The site on this bacterial exonuclease domain-containing protein posed a mixed chemical problem. It combined a cluster of acidic side chains, which are costly to remove from water without a polar partner, with a hydrophobic helix face and loops offering backbone hydrogen bonds.

Target sequence: MRYTTDIVIIDLEASCPPEDEGDNSIERSSIIEIGAVRLDRRSLAEVGSFSELVRPEDYPIVPFITGITGITPDMVRDKDTFDQVGGRFLEWYGPRNKAIIAAFGAYYDIPLLRKECARYGLDFRGSIAGGAFDIRAVATVWLAANDHRTSGLTLGSILDKMGIGDRFTAHRAVEDARAAAAVLQMHHLGHALD

Starting nanobody (VHH), numbered sequentially along the chain: EVQLVESGGGLVQPGGSLTLSCAASGFTFSDSDLAWYRQAPGKKRELVAGVFLKADTIYMDSVKGRFTISRDNAKNSVYLQMNSLRAEDTAVYYCAAFERKLLNYMYWGQGTLVTVSS

All structures and binding outcomes were computed rather than measured. Each mutant was compared with its parent, the best design up to that point.

## Mutant 1

Following F98N, R100M and M106N in CDR3, the target was predicted to be bound far worse than by the parent. The binder's Phe98 had rested against target Phe64 and Ile68, its Met106 against Phe64, and its Arg100 had formed a salt bridge with target Glu13. The mutant could not be placed reliably, and no single edit could be blamed. The parent was kept.

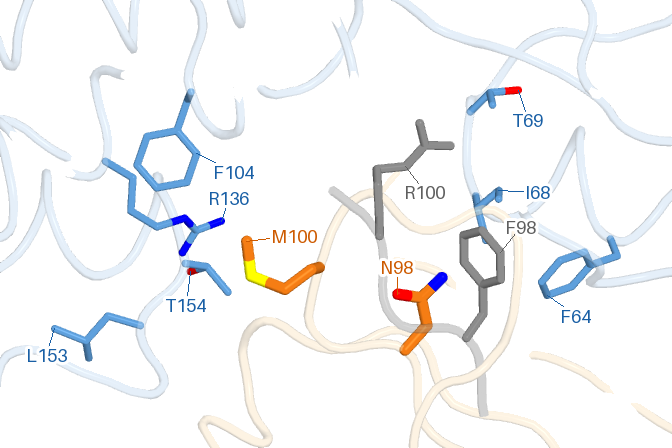
R100M and F98N, with old side chains gray, new ones orange and target residues, including Phe64 and Ile68, blue. Dashes in these pictures mark polar contacts in a single prediction; a bond that most other predictions lack is treated as absent in the text.

## Mutant 2

With D31S, I58R and F98N, one in each CDR, the binder ended up with far weaker predicted binding. The parent's Asp31 had touched target Thr154, and its Ile58 target Pro63. No dependable pose emerged, and the edits were dropped. Suspicion fell on the recurring F98N, which would put a polar amide against the hydrophobic helix, though it was not tested alone.

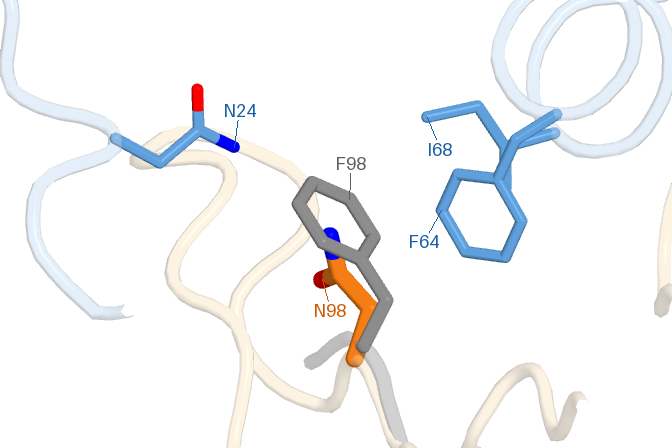
F98N laid onto the parent's pose, beside target Asn24, Phe64 and Ile68.

## Mutant 3

Modelled binding by the F98T and Y105P mutant resembled that of the parent, which was retained. Binder Thr98 only grazed target Ile68, and Pro105 gave up the tyrosine's contact with target Gly22. Elsewhere, the binder's framework Tyr37 reached target Phe64, and its Leu103 met target Tyr108. These contacts may have compensated; an aromatic ring at binder position 98 was dispensable here.

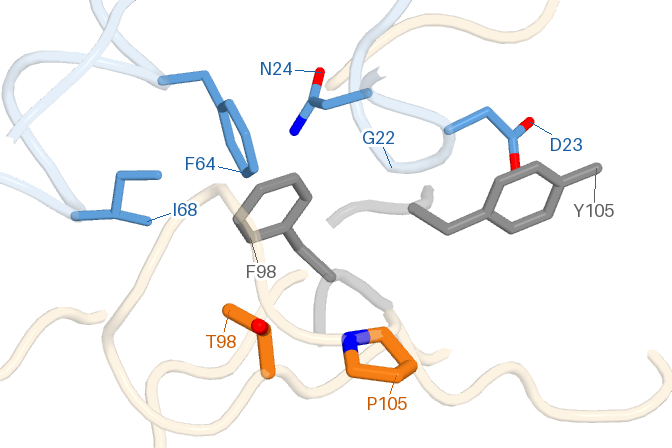
F98T and Y105P with target Gly22, Phe64 and Ile68.

## Mutant 4

In the model, D33N, R100Y and L102I rendered the binder about as sticky as before. The pose shifted: binder Tyr100 lay against target Leu155 in place of the Glu13 salt bridge, and binder residue 102 moved from target Tyr107 to Phe64 and Ile68. Binder Asn33 still touched target Ile68. A new salt bridge from binder Glu99 to target Arg136 may have balanced the losses. The parent stayed.

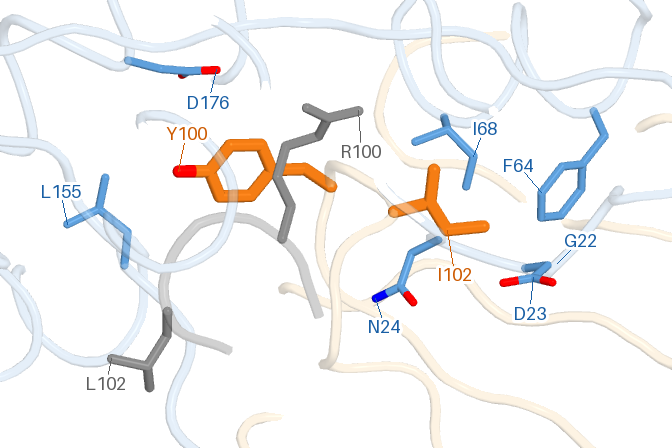
L102I and R100Y, with the parent laid onto the new pose, near target Phe64, Ile68 and Leu155.

## Mutant 5

As a result of D33W, K101N and L102W, much predicted affinity was lost, and the edits were discarded. Binder Lys101 had paired with target Asp11 and Asp109, whose charge a neutral asparagine cannot offset. The tryptophans also added bulk where smaller residues had met target Ile68 and Tyr107. Either effect could have mattered, but there was no trustworthy pose to inspect.

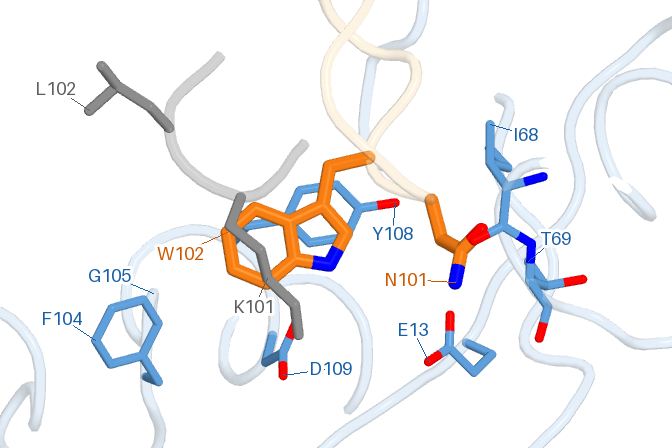
K101N and L102W laid onto the parent's pose, near target Glu13, Tyr108 and Asp109.

## Mutant 6

Following F52Y and L102V, the target was expected to be bound about as well as by the parent, which was kept. In CDR2, Tyr52 held target Gly67 and Ile68 but lost Phe64. The binder's shorter Val102 lacked the backbone hydrogen bond to target Tyr107. Its Arg100 traded target Glu13 for Ile68, while its Lys101 gained a hydrogen bond to the target's Leu12 backbone, apparently an even exchange overall.

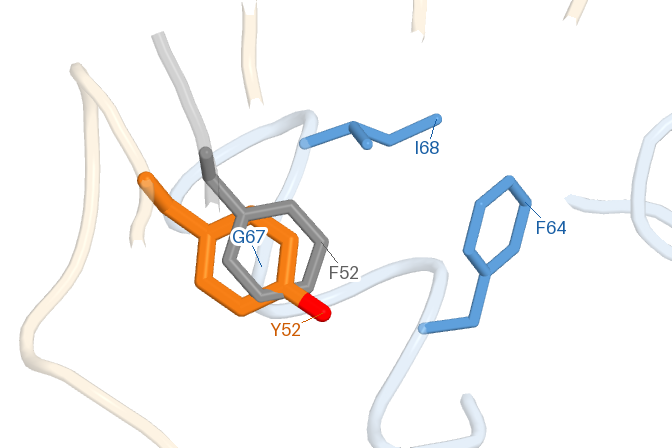
F52Y beside target Phe64, Gly67 and Ile68.

## Mutant 7

As for N104K and M106I, computed binding ended up about where it had been. In a shifted pose, binder Lys104 reached target Asp109 and the Leu12 backbone, while binder residue 106 left target Phe64 for Gly22 and Asp23. Binder Lys54, however, lost its salt bridges to target Glu13 and Asp176. One charge pairing seemed to have replaced another, and neither edit was adopted.

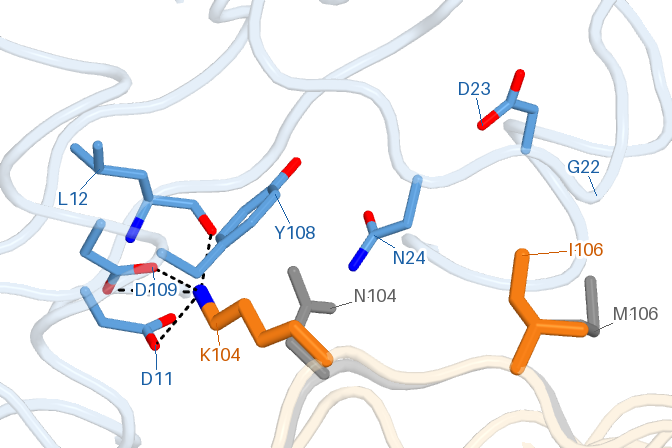
N104K and M106I, with the parent laid onto the new pose, near target Leu12, Gly22, Asp23 and Asp109.

## Mutant 8

Predicted binding by the A55T, R100Y and M106F mutant surpassed that of the parent. Binder Thr55 added a hydrogen bond to the target's Gly67 backbone, which alanine's side chain could not make. Binder Tyr100 replaced the salt bridge with hydrogen bonds to target Glu13 and the Ala14 backbone, and leaned on Ile68. Binder Phe106 kept target Phe64 and also reached Glu21 and Gly22.

Tyrosine plausibly suited this boundary between acidic and hydrophobic surfaces, but it had come with no gain in mutant 4, so the credit stayed with the combination. This mutant became the parent.

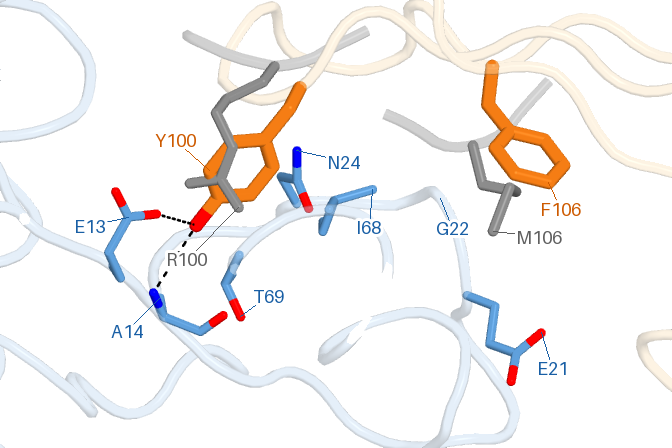
R100Y and M106F with target Glu13, Ala14, Glu21, Gly22 and Ile68.

## Mutant 9

Together, I58R and L102I rendered the binder stickier in the model. The parent's Leu102 had only brushed target Tyr107 and Arg136, whereas Ile102 made a backbone hydrogen bond to Tyr107 and settled against target Gly152, Leu153 and Thr154. Binder residue 58 remained peripheral. The contacts suggested a better fit for the β-branched side chain in this pose, although L102I was not isolated. Both edits were carried forward.

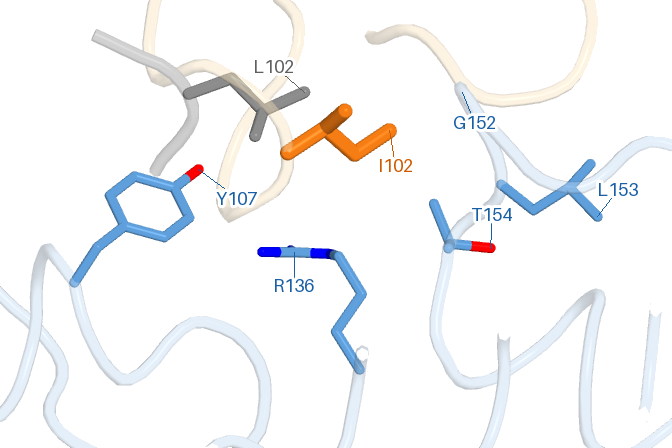
L102I with target Tyr107, Arg136, Gly152, Leu153 and Thr154.

## Mutant 10

As a result of D31T, D33N and T57P, predicted affinity fell sharply. In CDR1, Asp31 had hydrogen-bonded to target Ser157 and to both the side chain and backbone of Thr154; Thr31 kept only the bond to the Thr154 side chain. Binder Asn33 lost target Ile68, and binder Phe52 came off target Phe64. Binder position 57 had no lasting contact either way. The parent was retained.

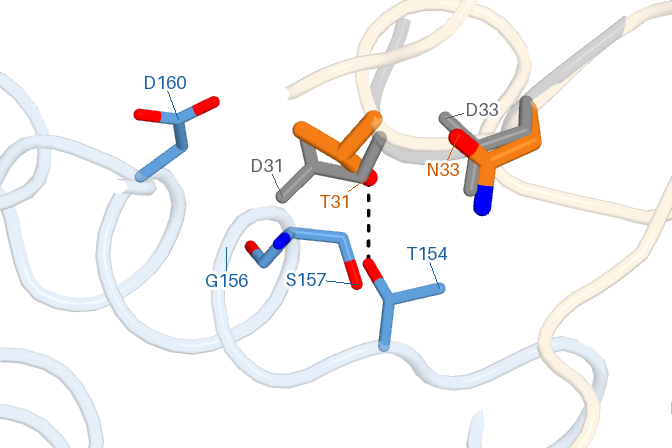
D31T and D33N, with the parent laid onto the new pose, near target Thr154 and Ser157.

## Mutant 11

Following D31S, S32A and D33N, the target was predicted to be bound far worse than by the parent. Binder Ser31 touched target Thr154 and Ser157 without the former hydrogen bonds, Ala32 stayed out of contact, and Asn33 only skimmed target Ile68. The pose moved, and binder Tyr100 lost its bond to target Glu13, suggesting that CDR1 influenced how CDR3 was seated. The edits were dropped.

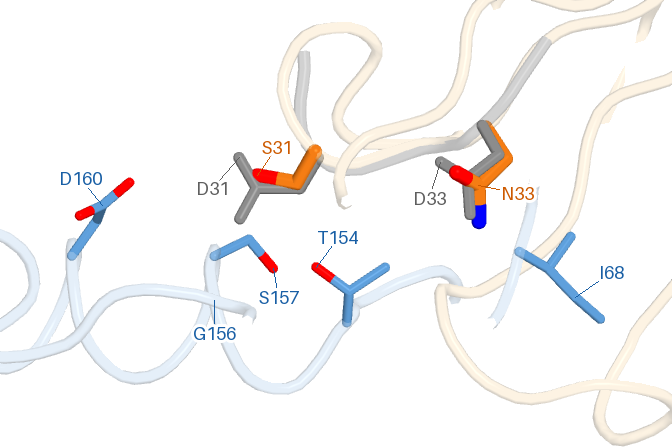
D31S and D33N, with the parent laid onto the new pose, near target Ile68, Thr154 and Ser157.

## Mutant 12

With L53H, T55V and N104L, the binder ended up with much poorer computed binding, and the parent stood. Valine resembles threonine in shape but lacks the hydroxyl with which binder Thr55 had bonded to target Gly67. The binder's Leu53 had lightly touched target Thr154, and its Asn104 had rested on target Asn24. Without a credible pose, the missing hydroxyl remained only one possible cause.

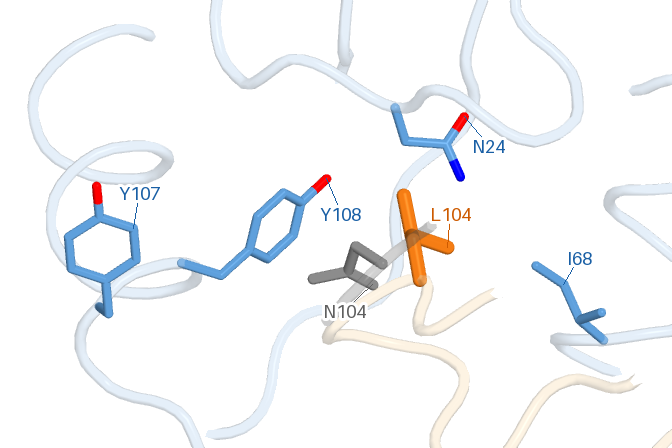
N104L with target Asn24, Ile68, Tyr107 and Tyr108.

## Mutant 13

Modelled binding by the D31T, D56G and T57P mutant surpassed that of the parent. Binder Thr31 gave up the aspartate's hydrogen bonds and lay against target Gly152 and Leu153. The binder's Ser30 took over from its Thr28 in bonding to the Gly152 backbone, and its Ala35 and Tyr37 closed onto target Phe64.

Binder Gly56 and Pro57 made no stable target contact, so any contribution was presumably through CDR2 shape. Mutant 10 had shared D31T and T57P, which pointed to adding D56G, keeping Asp33, or both as the difference. This mutant became the parent.

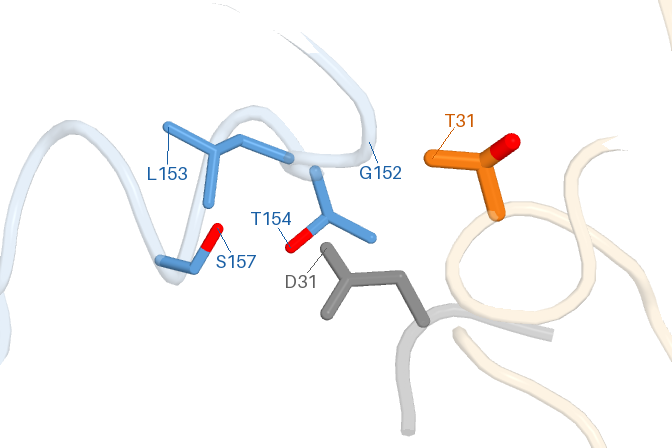
D31T with target Gly152, Leu153, Thr154 and Ser157.

## Mutant 14

In the model, D33N and L103D rendered the binder less sticky. Binder Asn33 lost target Ile68, the binder's Ala35 and Tyr37 left target Phe64, and its Lys54 lost a hydrogen bond to the target's His171 backbone. Binder residue 103 had no persistent contact before or after, though added negative charge could have been unfavorable near an acidic site. Neither edit was kept.

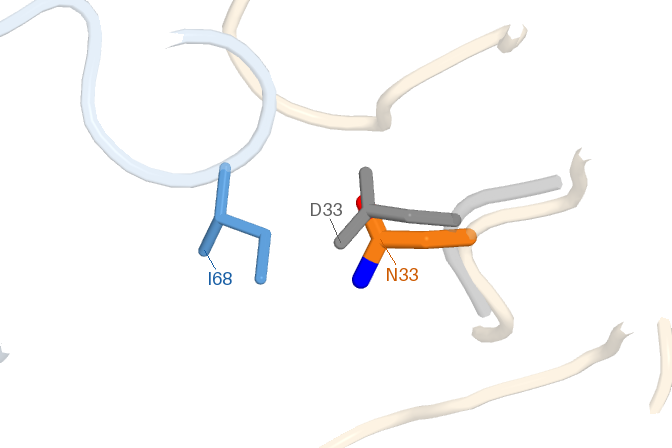
D33N beside target Ile68.

## Mutant 15

As a result of T55K and N104Q, a large share of predicted affinity was lost. Binder Lys55 touched target Gly70 instead of bonding to Gly67, and binder Gln104 only grazed target Gly22, Asn24 and Tyr108. In the shifted pose, CDR1 lost contacts with target Gly152, Leu153 and Ile68. As in mutant 12, binder positions 55 and 104 had changed together, so their effects could not be separated. The parent was kept.

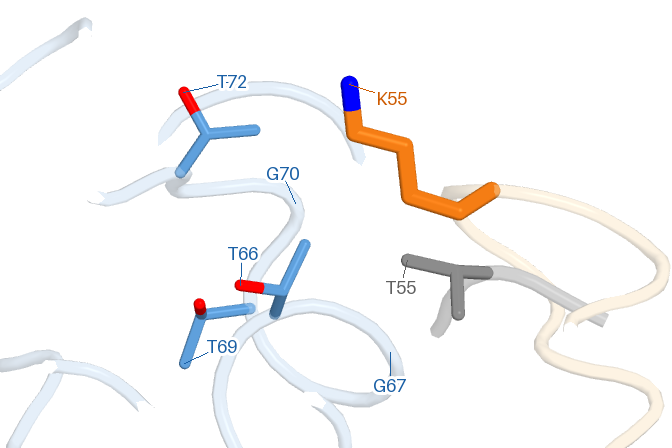
T55K with target Thr66, Gly67 and Gly70.

## The resulting design

Mutant 13 was the best overall and was predicted to bind far better than the starting nanobody, with a confidently modelled interface. It carried D31T, A55T, D56G, T57P, I58R, R100Y, L102I and M106F.

Final sequence: EVQLVESGGGLVQPGGSLTLSCAASGFTFSTSDLAWYRQAPGKKRELVAGVFLKTGPRYMDSVKGRFTISRDNAKNSVYLQMNSLRAEDTAVYYCAAFEYKILNYFYWGQGTLVTVSS

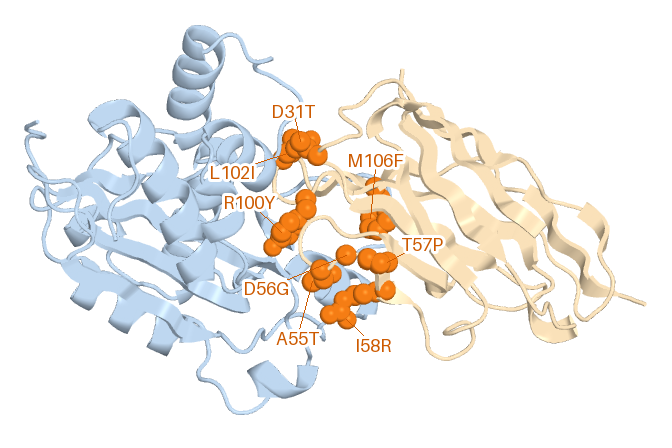
The whole final complex, with the target pale blue, the binder pale orange and side chains that differ from the start as orange spheres.

## What the target wanted

The predictions favored hydrophobic cover for target Phe64 and Ile68, supplied by binder Ala35, Tyr37, Leu47, Phe52, Phe98 and Phe106. At the acidic cluster they favored positive charge, with binder Lys54 against target Glu13 and Asp176, and binder Lys101 against target Asp11 and Asp109. Binder Tyr100 served both surfaces through its ring and hydroxyl. Small hydroxyl residues, binder Thr55 and Ser30, suited the backbone at target Gly67 and Gly152. Binder Ile102 arrived with a gain, but its contacts did not persist in the final model.

The predictions argued against asparagine at binder position 98, replacing Thr55 and Asn104 together, and removing Lys101 while adding tryptophans. They also favored keeping binder Asp33, since D33N accompanied a loss whenever its contact with target Ile68 weakened, and was tolerated when that contact held. Every mutant combined edits, so these preferences for single positions remained inferences.